Engineer: The target is a TusA family sulfurtransferase from Alphaproteobacteria.

Target sequence: MQYRFGTSSKESSIVENIADQFLDITSLVCPMTFVRTKLAIERLNSGQTLEVRMNYGEPSRNVPASLREHGYIVADLQPENPASPDGVQRLLVKKP

Starting minibinder: SRRLREIIDVAEEVIEMLREGEVDPRSAAIAVELLLEALGADERVIREFRRVIRDRRDEREIREYLIRILRRLLRRARREAQ

Modelled complex:
């Protein structure tokens, strides 16, 4: 998966590396989506990344926004299947 | 029931992280507040929780308070799962 962080996209800031950890929250509902993601990030070492798989809709709106509010480094959402932009979403989060 | 099991599992995990020093207590308080809300804690309970976290400066006191709250939360969640 290629990810873009919320800097200007004039030069590519895309990260292609495999994330250090993976979390699937598609079986969860708010607020457990955010809580589980936050706990998973807290277990990382500084500078490590977590890839999160989530449902489109309320989770994909609220999880990235809540993580940014709490100071985490969050890439832009990417649909898992590019042909289905409103399908399952992937997110890369970096522990500062 | 599945929702209650998830709350129980998360609460147990947060207790473990606090005891092991794997999470900053003020950061953990964010998760604990959300767990209280998920169990339907009324506004008075939430306001009191926020007040205690805000007014304490010693992280050891916050950690101990959070563990107490989580244990009460677990007792309630386990009762409701029956």
């Amino acid at each position: 998966m290629q990810y873009r962080f919320g800097t200007s996209s004039k030069e590519s800031s895309i990260v292609e590396n495999i994330a250090d950890q993976f979390l699937d929250i598609t079986s969860l509902v708010c607020p457990m989506t955010f809580v589980r993601t936050k706990l998973a990030i807290e277990r990382l070492n500084s500078g490590q990344t977590l890839e999160v798989r989530m449902n489109y809709g309320e989770p994909s709106r609220n999880v990235p926004a809540s993580l940014r509010e709490h100071g985490y480094i969050v890439a832009d959402l990417q649909p898992e299947n590019p042909a289905s932009p409103d399908g399952v979403q992937r997110l890369l989060v970096k522990k500062p | 029931s599945r929702r209650l099991r998830e709350i129980i599992d998360v609460a147990e995990e947060v207790i473990e992280m606090l005891r092991e020093g794997e999470v900053d207590p003020r950061s953990a308080a964010i998760a604990v507040e959300l767990l209280l809300e998920a169990l339907g804690a009324d506004e008075r309970v939430i306001r009191e929780f926020r007040r205690v976290i805000r007014d304490r400066r010693d992280e050891r006191e916050i950690r101990e308070y959070l563990i107490r709250i989580l244990r009460r939360l677990l007792r309630r969640a386990r009762r409701e799962a029956q």

Analyst: The structures are computed, so every effect on binding is a prediction rather than a measurement.

Engineer: The first mutant makes Arg2Glu and Met17Arg in the binder's first helix. Arg2 hydrogen-bonds to the backbone of target Ser27, and Met17 rests against target Leu39 and Arg43.

Analyst: Predicted binding is far weaker, with no reliable bound arrangement. Arginine at 17 may be repelled by target Arg43, but either substitution could be responsible. The starting design remains the template.

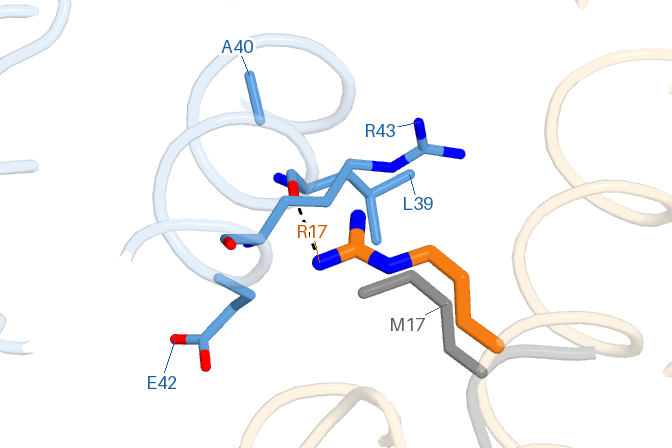
Met17Arg beside target Leu39, Ala40, Glu42 and Arg43, with the old side chain gray, the new one orange and target residues blue. Each close-up shows one of several predicted models, with close polar atoms joined by dashes; the text counts only contacts that most of the models share.

Engineer: What about Asp55Glu, in the third helix? Asp55 has no consistent contact with the target.

Analyst: The predicted effect is neutral, so the template stays. Glu55 keeps the same charge and makes no lasting contact either.

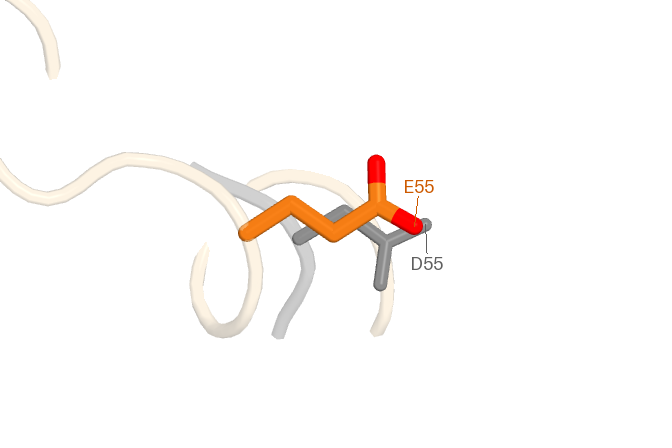
Asp55Glu, with no target residue near enough to draw.

Engineer: Take Glu13Asp with Val14Gly. Glu13 forms salt bridges with target Arg36 and Arg43, and Val14 touches target Leu39.

Analyst: This mutant underperforms badly in silico and is dropped. Asp13 bridges only to Arg36, and Gly14 loses Leu39, though binder Ile7 picks up target Met32. Glycine removes a nonpolar contact and tends to destabilize helices, but the pair leaves the cause open.

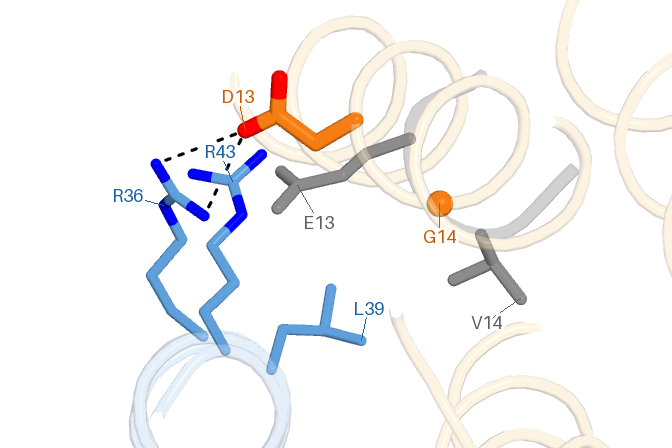
Glu13Asp and Val14Gly with target Arg36, Leu39 and Arg43.

Engineer: In the second helix, Ile30Asp and Ala31Trp? Ile30 lies against target Lys38 and His70, while Ala31 grazes target Val35.

Analyst: The predicted effect is strongly negative, and the template is unchanged. No dependable complex emerges. Aspartate may be costly to bury, or tryptophan too bulky for alanine's space.

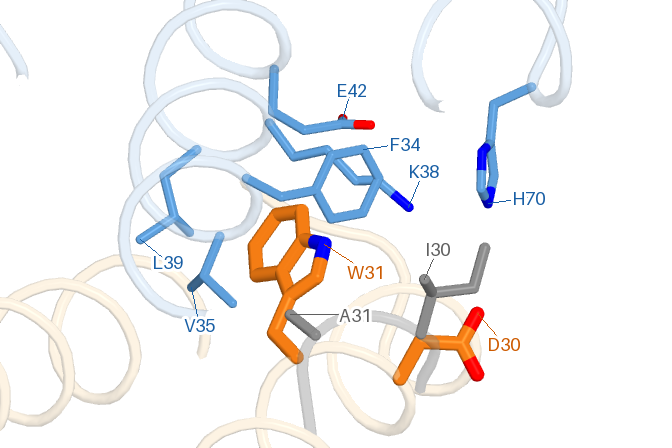
Ile30Asp and Ala31Trp near target Phe34, Val35, Lys38, Leu39, Glu42 and His70.

Engineer: And Glu13Asp alone, shortening the side chain that bridges to target Arg36 and Arg43?

Analyst: Predicted binding is about the same, and we keep the template. Asp13 holds only Arg36, so its link to Arg43 seems dispensable. That points to Val14Gly as the damaging half of the earlier pair.

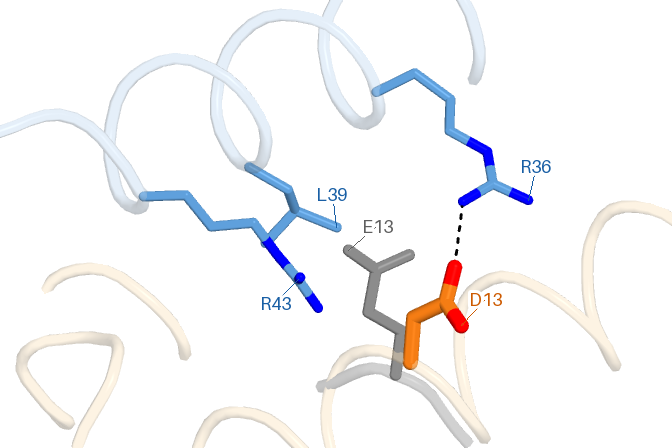
Glu13Asp with target Arg36, Leu39 and Arg43.

Engineer: Next come Glu22Lys and Ile30Val. Glu22, in a loop, pairs with target Arg43, and Ile30 contacts target Lys38 and His70.

Analyst: The modelled interaction holds level, so neither is adopted. Lys22 loses the salt bridge and just brushes target Glu42, while binder Ile7 gains target Met32. Val30 keeps both contacts, suggesting that a smaller branched side chain suffices.

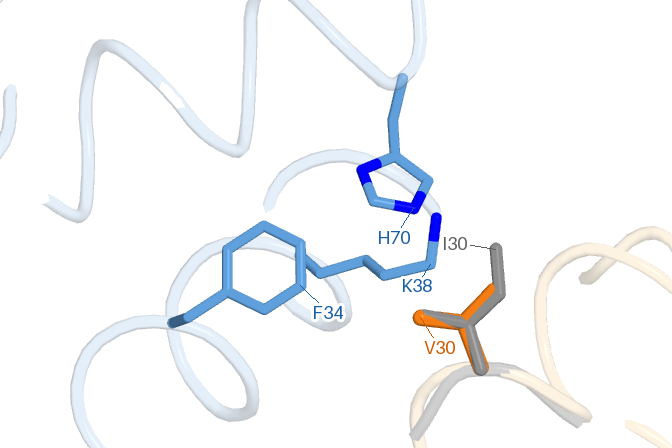
Ile30Val against target Phe34, Lys38 and His70.

Engineer: How does Glu22Arg fare, replacing that same partner of target Arg43?

Analyst: It is expected to be a much weaker binder and is set aside. The model finds no convincing placement. Charge reversal alone is a poor explanation, since lysine was tolerated alongside Ile30Val, and the contacts don't account for the difference.

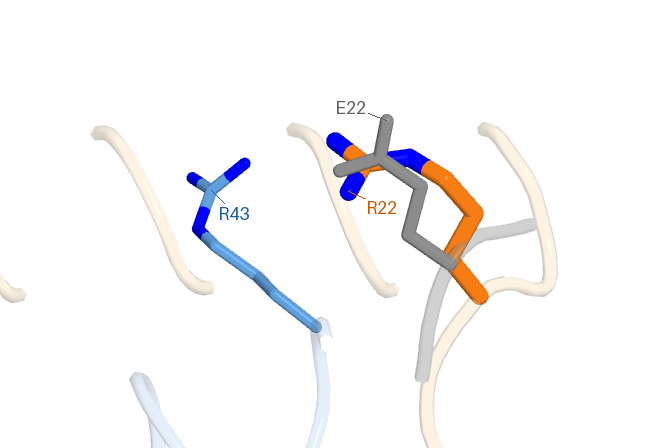
Glu22Arg near target Arg43.

Engineer: Consider Ser27Gln and Leu34His. Binder Ser27 hydrogen-bonds to target Lys38 and Glu42, and Leu34 sits against target Pro31, Phe34 and Val35.

Analyst: This mutant outperforms the template in silico and replaces it. Gln27 keeps the bond to Lys38 and lies against Glu42, while His34 retains all three of leucine's partners. The longer glutamine may cover more surface, or the histidine ring may suit the proline and phenylalanine rings. Their contributions can't be separated.

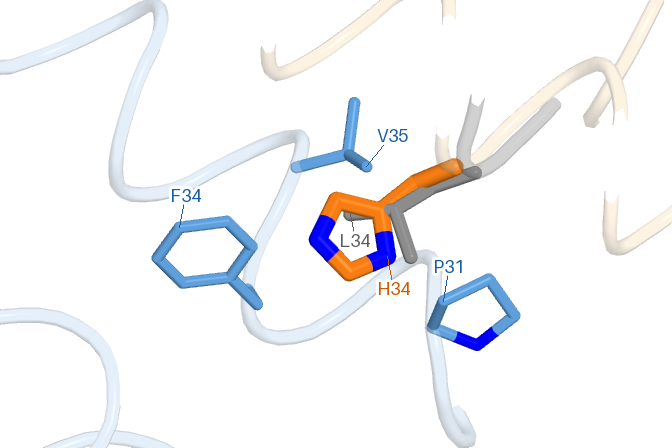
Leu34His among target Pro31, Phe34 and Val35.

Engineer: On that template, what do Arg3Glu and Glu13Asp do? Arg3 has no stable target contact, and Glu13 bridges to target Arg36 and Arg43.

Analyst: Predicted binding is stronger, and both carry forward. Glu3 lightly touches target Val29, Asp13 has no persistent contact in this model, and binder Ala31 gains target Leu39. These contacts explain little. Glu13Asp was neutral earlier, which hints at Arg3Glu, but that was on another template.

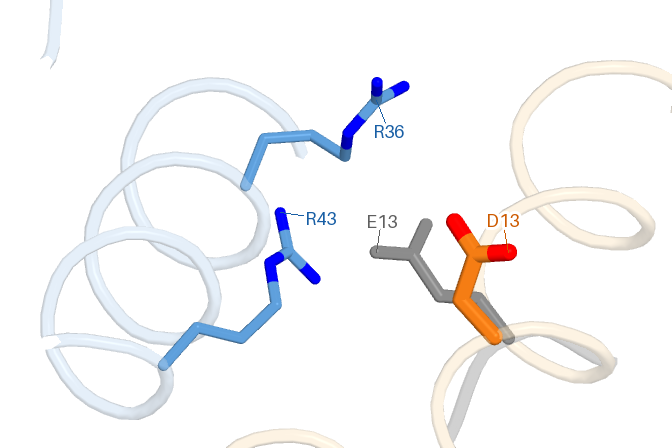
Glu13Asp near target Arg36 and Arg43.

Engineer: Now Val10Leu with Gln27Trp. Val10 contacts target Met32 and Arg36, while Gln27 bonds to target Lys38 and leans on Glu42.

Analyst: The modelled interaction gets much weaker, so the template stands. No bound position is trustworthy. Both side chains grow and may crowd the interface, and tryptophan cannot accept a hydrogen bond from lysine as glutamine does.

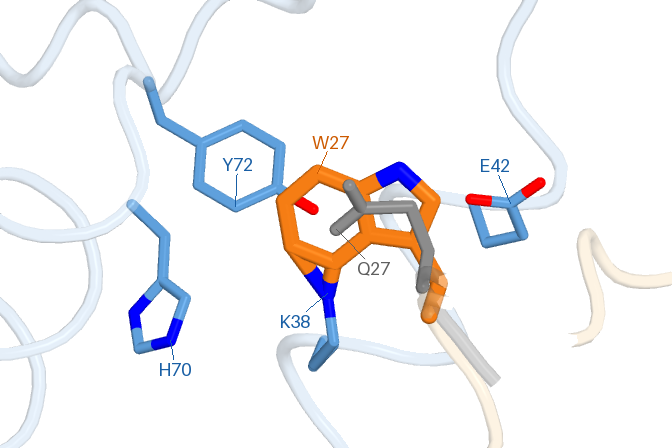
Gln27Trp near target Lys38, Glu42, His70 and Tyr72.

Engineer: What happens with Ile7Glu and Val14Met? Ile7 touches target Met32, and Val14 touches target Leu39.

Analyst: The effect is predicted to be sharply negative, and neither is kept. Both new residues retain those partners, but binder Ala31 loses Leu39. A charge against Met32 may be unfavorable, or the longer Met14 may push the neighboring helix out of place.

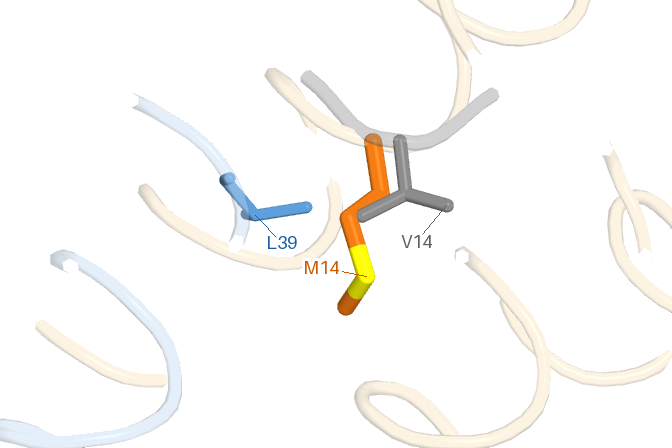
Val14Met beside target Leu39.

Engineer: Then Glu6Gln. Glu6 lies against target Leu28 and Met32 and forms a salt bridge with target Arg36.

Analyst: This is expected to be a stronger binder, and it becomes the template. Gln6 gives up the salt bridge, keeps Leu28 and Met32, and hydrogen-bonds to the backbone of target Ser27 and Val29. Binder Glu3 settles against Val29, while binder Val23 and Leu35 lose their packing on target Glu42 and Met32, respectively. Unlike glutamate, glutamine can donate hydrogen bonds as well as accept them, which probably suits this loop's exposed backbone.

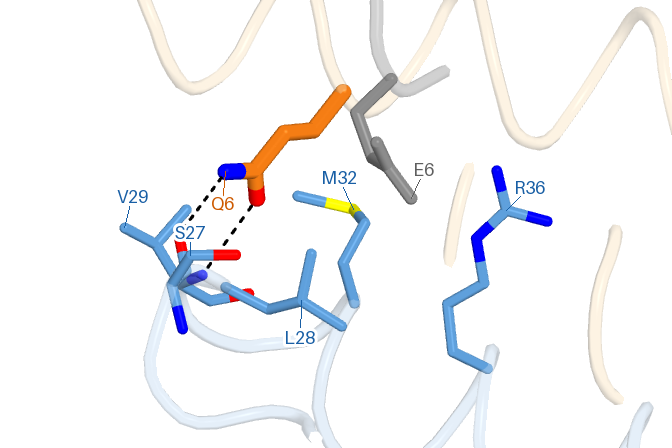
Glu6Gln with target Ser27, Leu28, Val29, Met32 and Arg36.

Engineer: How about Arg2Glu with Ile7Ala? Arg2 bonds to the backbone of target Ser27 and touches Val29, while Ile7 rests on target Met32.

Analyst: Predicted binding hardly changes, and the template stays. Glu2 disengages and Ala7 only skims Met32. Binder Val10 and Leu35 gain target Met32 and Val35, respectively, while binder His34 loses target Pro31 and Val35, and binder Ala38 loses Pro31. Repacking may offset the losses. Tolerance of Arg2Glu here casts suspicion on Met17Arg in the first mutant, although the backgrounds differ.

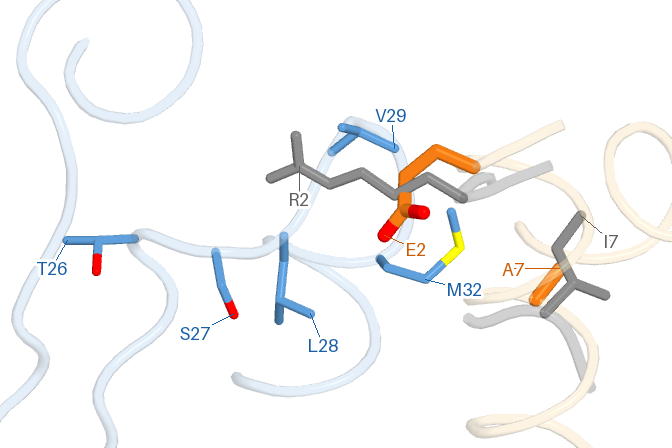
Arg2Glu and Ile7Ala near target Thr26, Ser27, Leu28, Val29 and Met32.

Engineer: And Ile30Val with Leu35Glu? Ile30 meets target Lys38 and His70, and Leu35 makes only glancing contact with target Met32.

Analyst: The pair underperforms by a wide margin in silico and is discarded. It yields no credible complex. Valine was tolerated at 30 before, so Leu35Glu is the likelier cause, perhaps by placing charge beside a nonpolar patch or disturbing the binder's own packing.

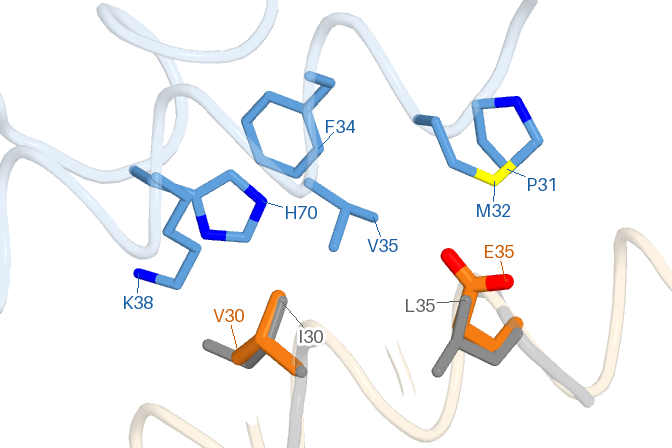
Ile30Val and Leu35Glu, laid onto the template's pose, near target Pro31, Met32, Phe34, Val35, Lys38 and His70.

Engineer: What does Val10Thr do? Val10 currently lies against target Arg36.

Analyst: There is essentially no predicted effect, so valine stays. Thr10 keeps the contact and adds a hydrogen bond to Arg36, and binder Val23 regains target Glu42. Threonine matches valine's shape, and its new bond may just repay the cost of taking a hydroxyl out of water.

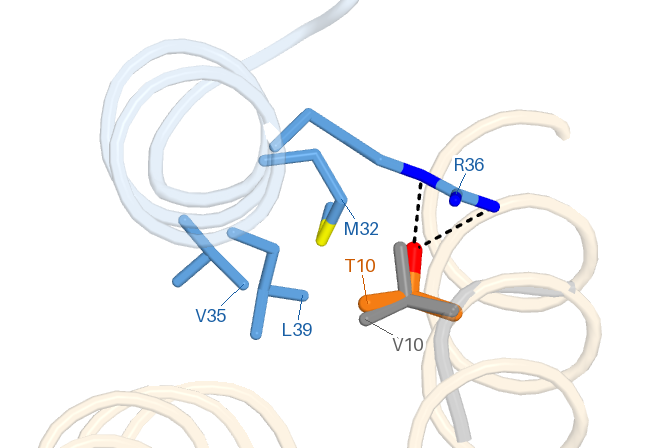
Val10Thr with target Met32, Val35, Arg36 and Leu39.

Engineer: Take Glu3Pro with Ala31Val. Glu3 touches target Val29, and Ala31 touches target Leu39.

Analyst: The modelled interaction gets weaker, and the template is retained. Pro3 loses Val29, while Val31 contacts target Lys38 as well as Leu39. Binder Val10, Val23 and Leu35 gain contacts, but Gln6 loses its backbone bond to target Val29 and His34 loses target Pro31. Proline may alter the start of the helix, or valine may shift how the binder sits.

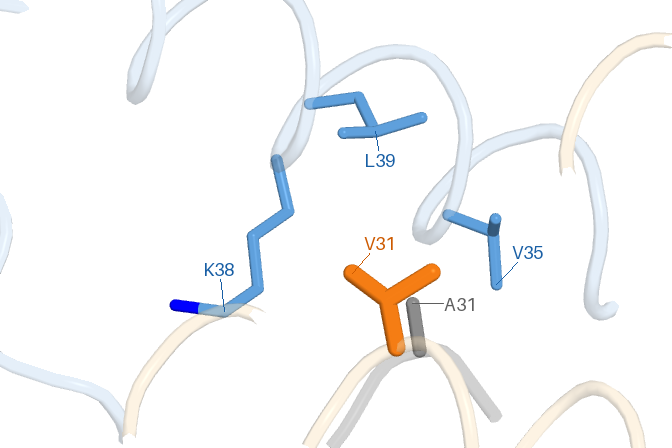
Ala31Val beside target Val35, Lys38 and Leu39.

Engineer: Which design is best overall?

Analyst: The template carrying Arg3Glu, Glu6Gln, Glu13Asp, Ser27Gln and Leu34His. Its predicted binding is far stronger than the starting design's, and its interface is modelled with confidence.

Final sequence: SRELRQIIDVAEDVIEMLREGEVDPRQAAIAVEHLLEALGADERVIREFRRVIRDRRDEREIREYLIRILRRLLRRARREAQ

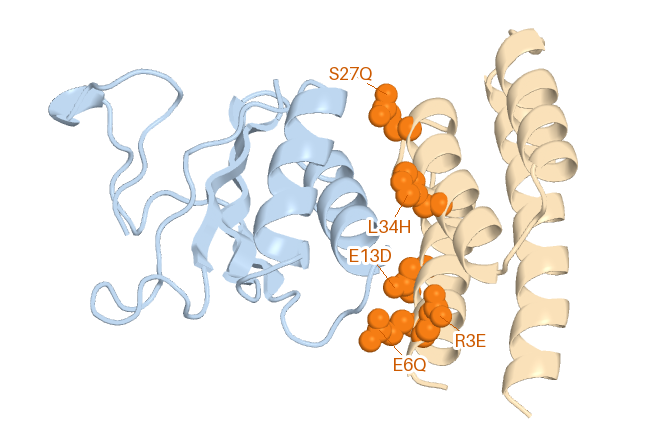
The final complex, with the target pale blue, the binder pale orange and side chains that differ from the start as orange spheres.

Engineer: So what does this target want from a binder?

Analyst: The predictions favor two helices covering the nonpolar patch around target Pro31, Met32, Phe34, Val35 and Leu39, with polar residues at its edges. The clearest preference is for glutamine at binder position 6, bonding to the backbone of target Ser27 and Val29.

Along that first helix, position 10 takes valine or threonine against target Arg36, and 13 takes either acidic residue; Asp13 bridges to Arg36 in the final model. Nonpolar Val14 and Met17 cover target Leu39. On the second helix, the favored set is Gln27 at target Lys38 and Glu42, isoleucine or valine at 30 against target Lys38 and His70, a small Ala31, and His34 against target Pro31, Phe34 and Val35.

The predictions argue against arginine at binder position 22 and glycine at 14. Less certainly, since these came in pairs, they disfavor charge at 7, 17, 30 or 35, extra bulk at 10, 14, 27 or 31, and proline at 3.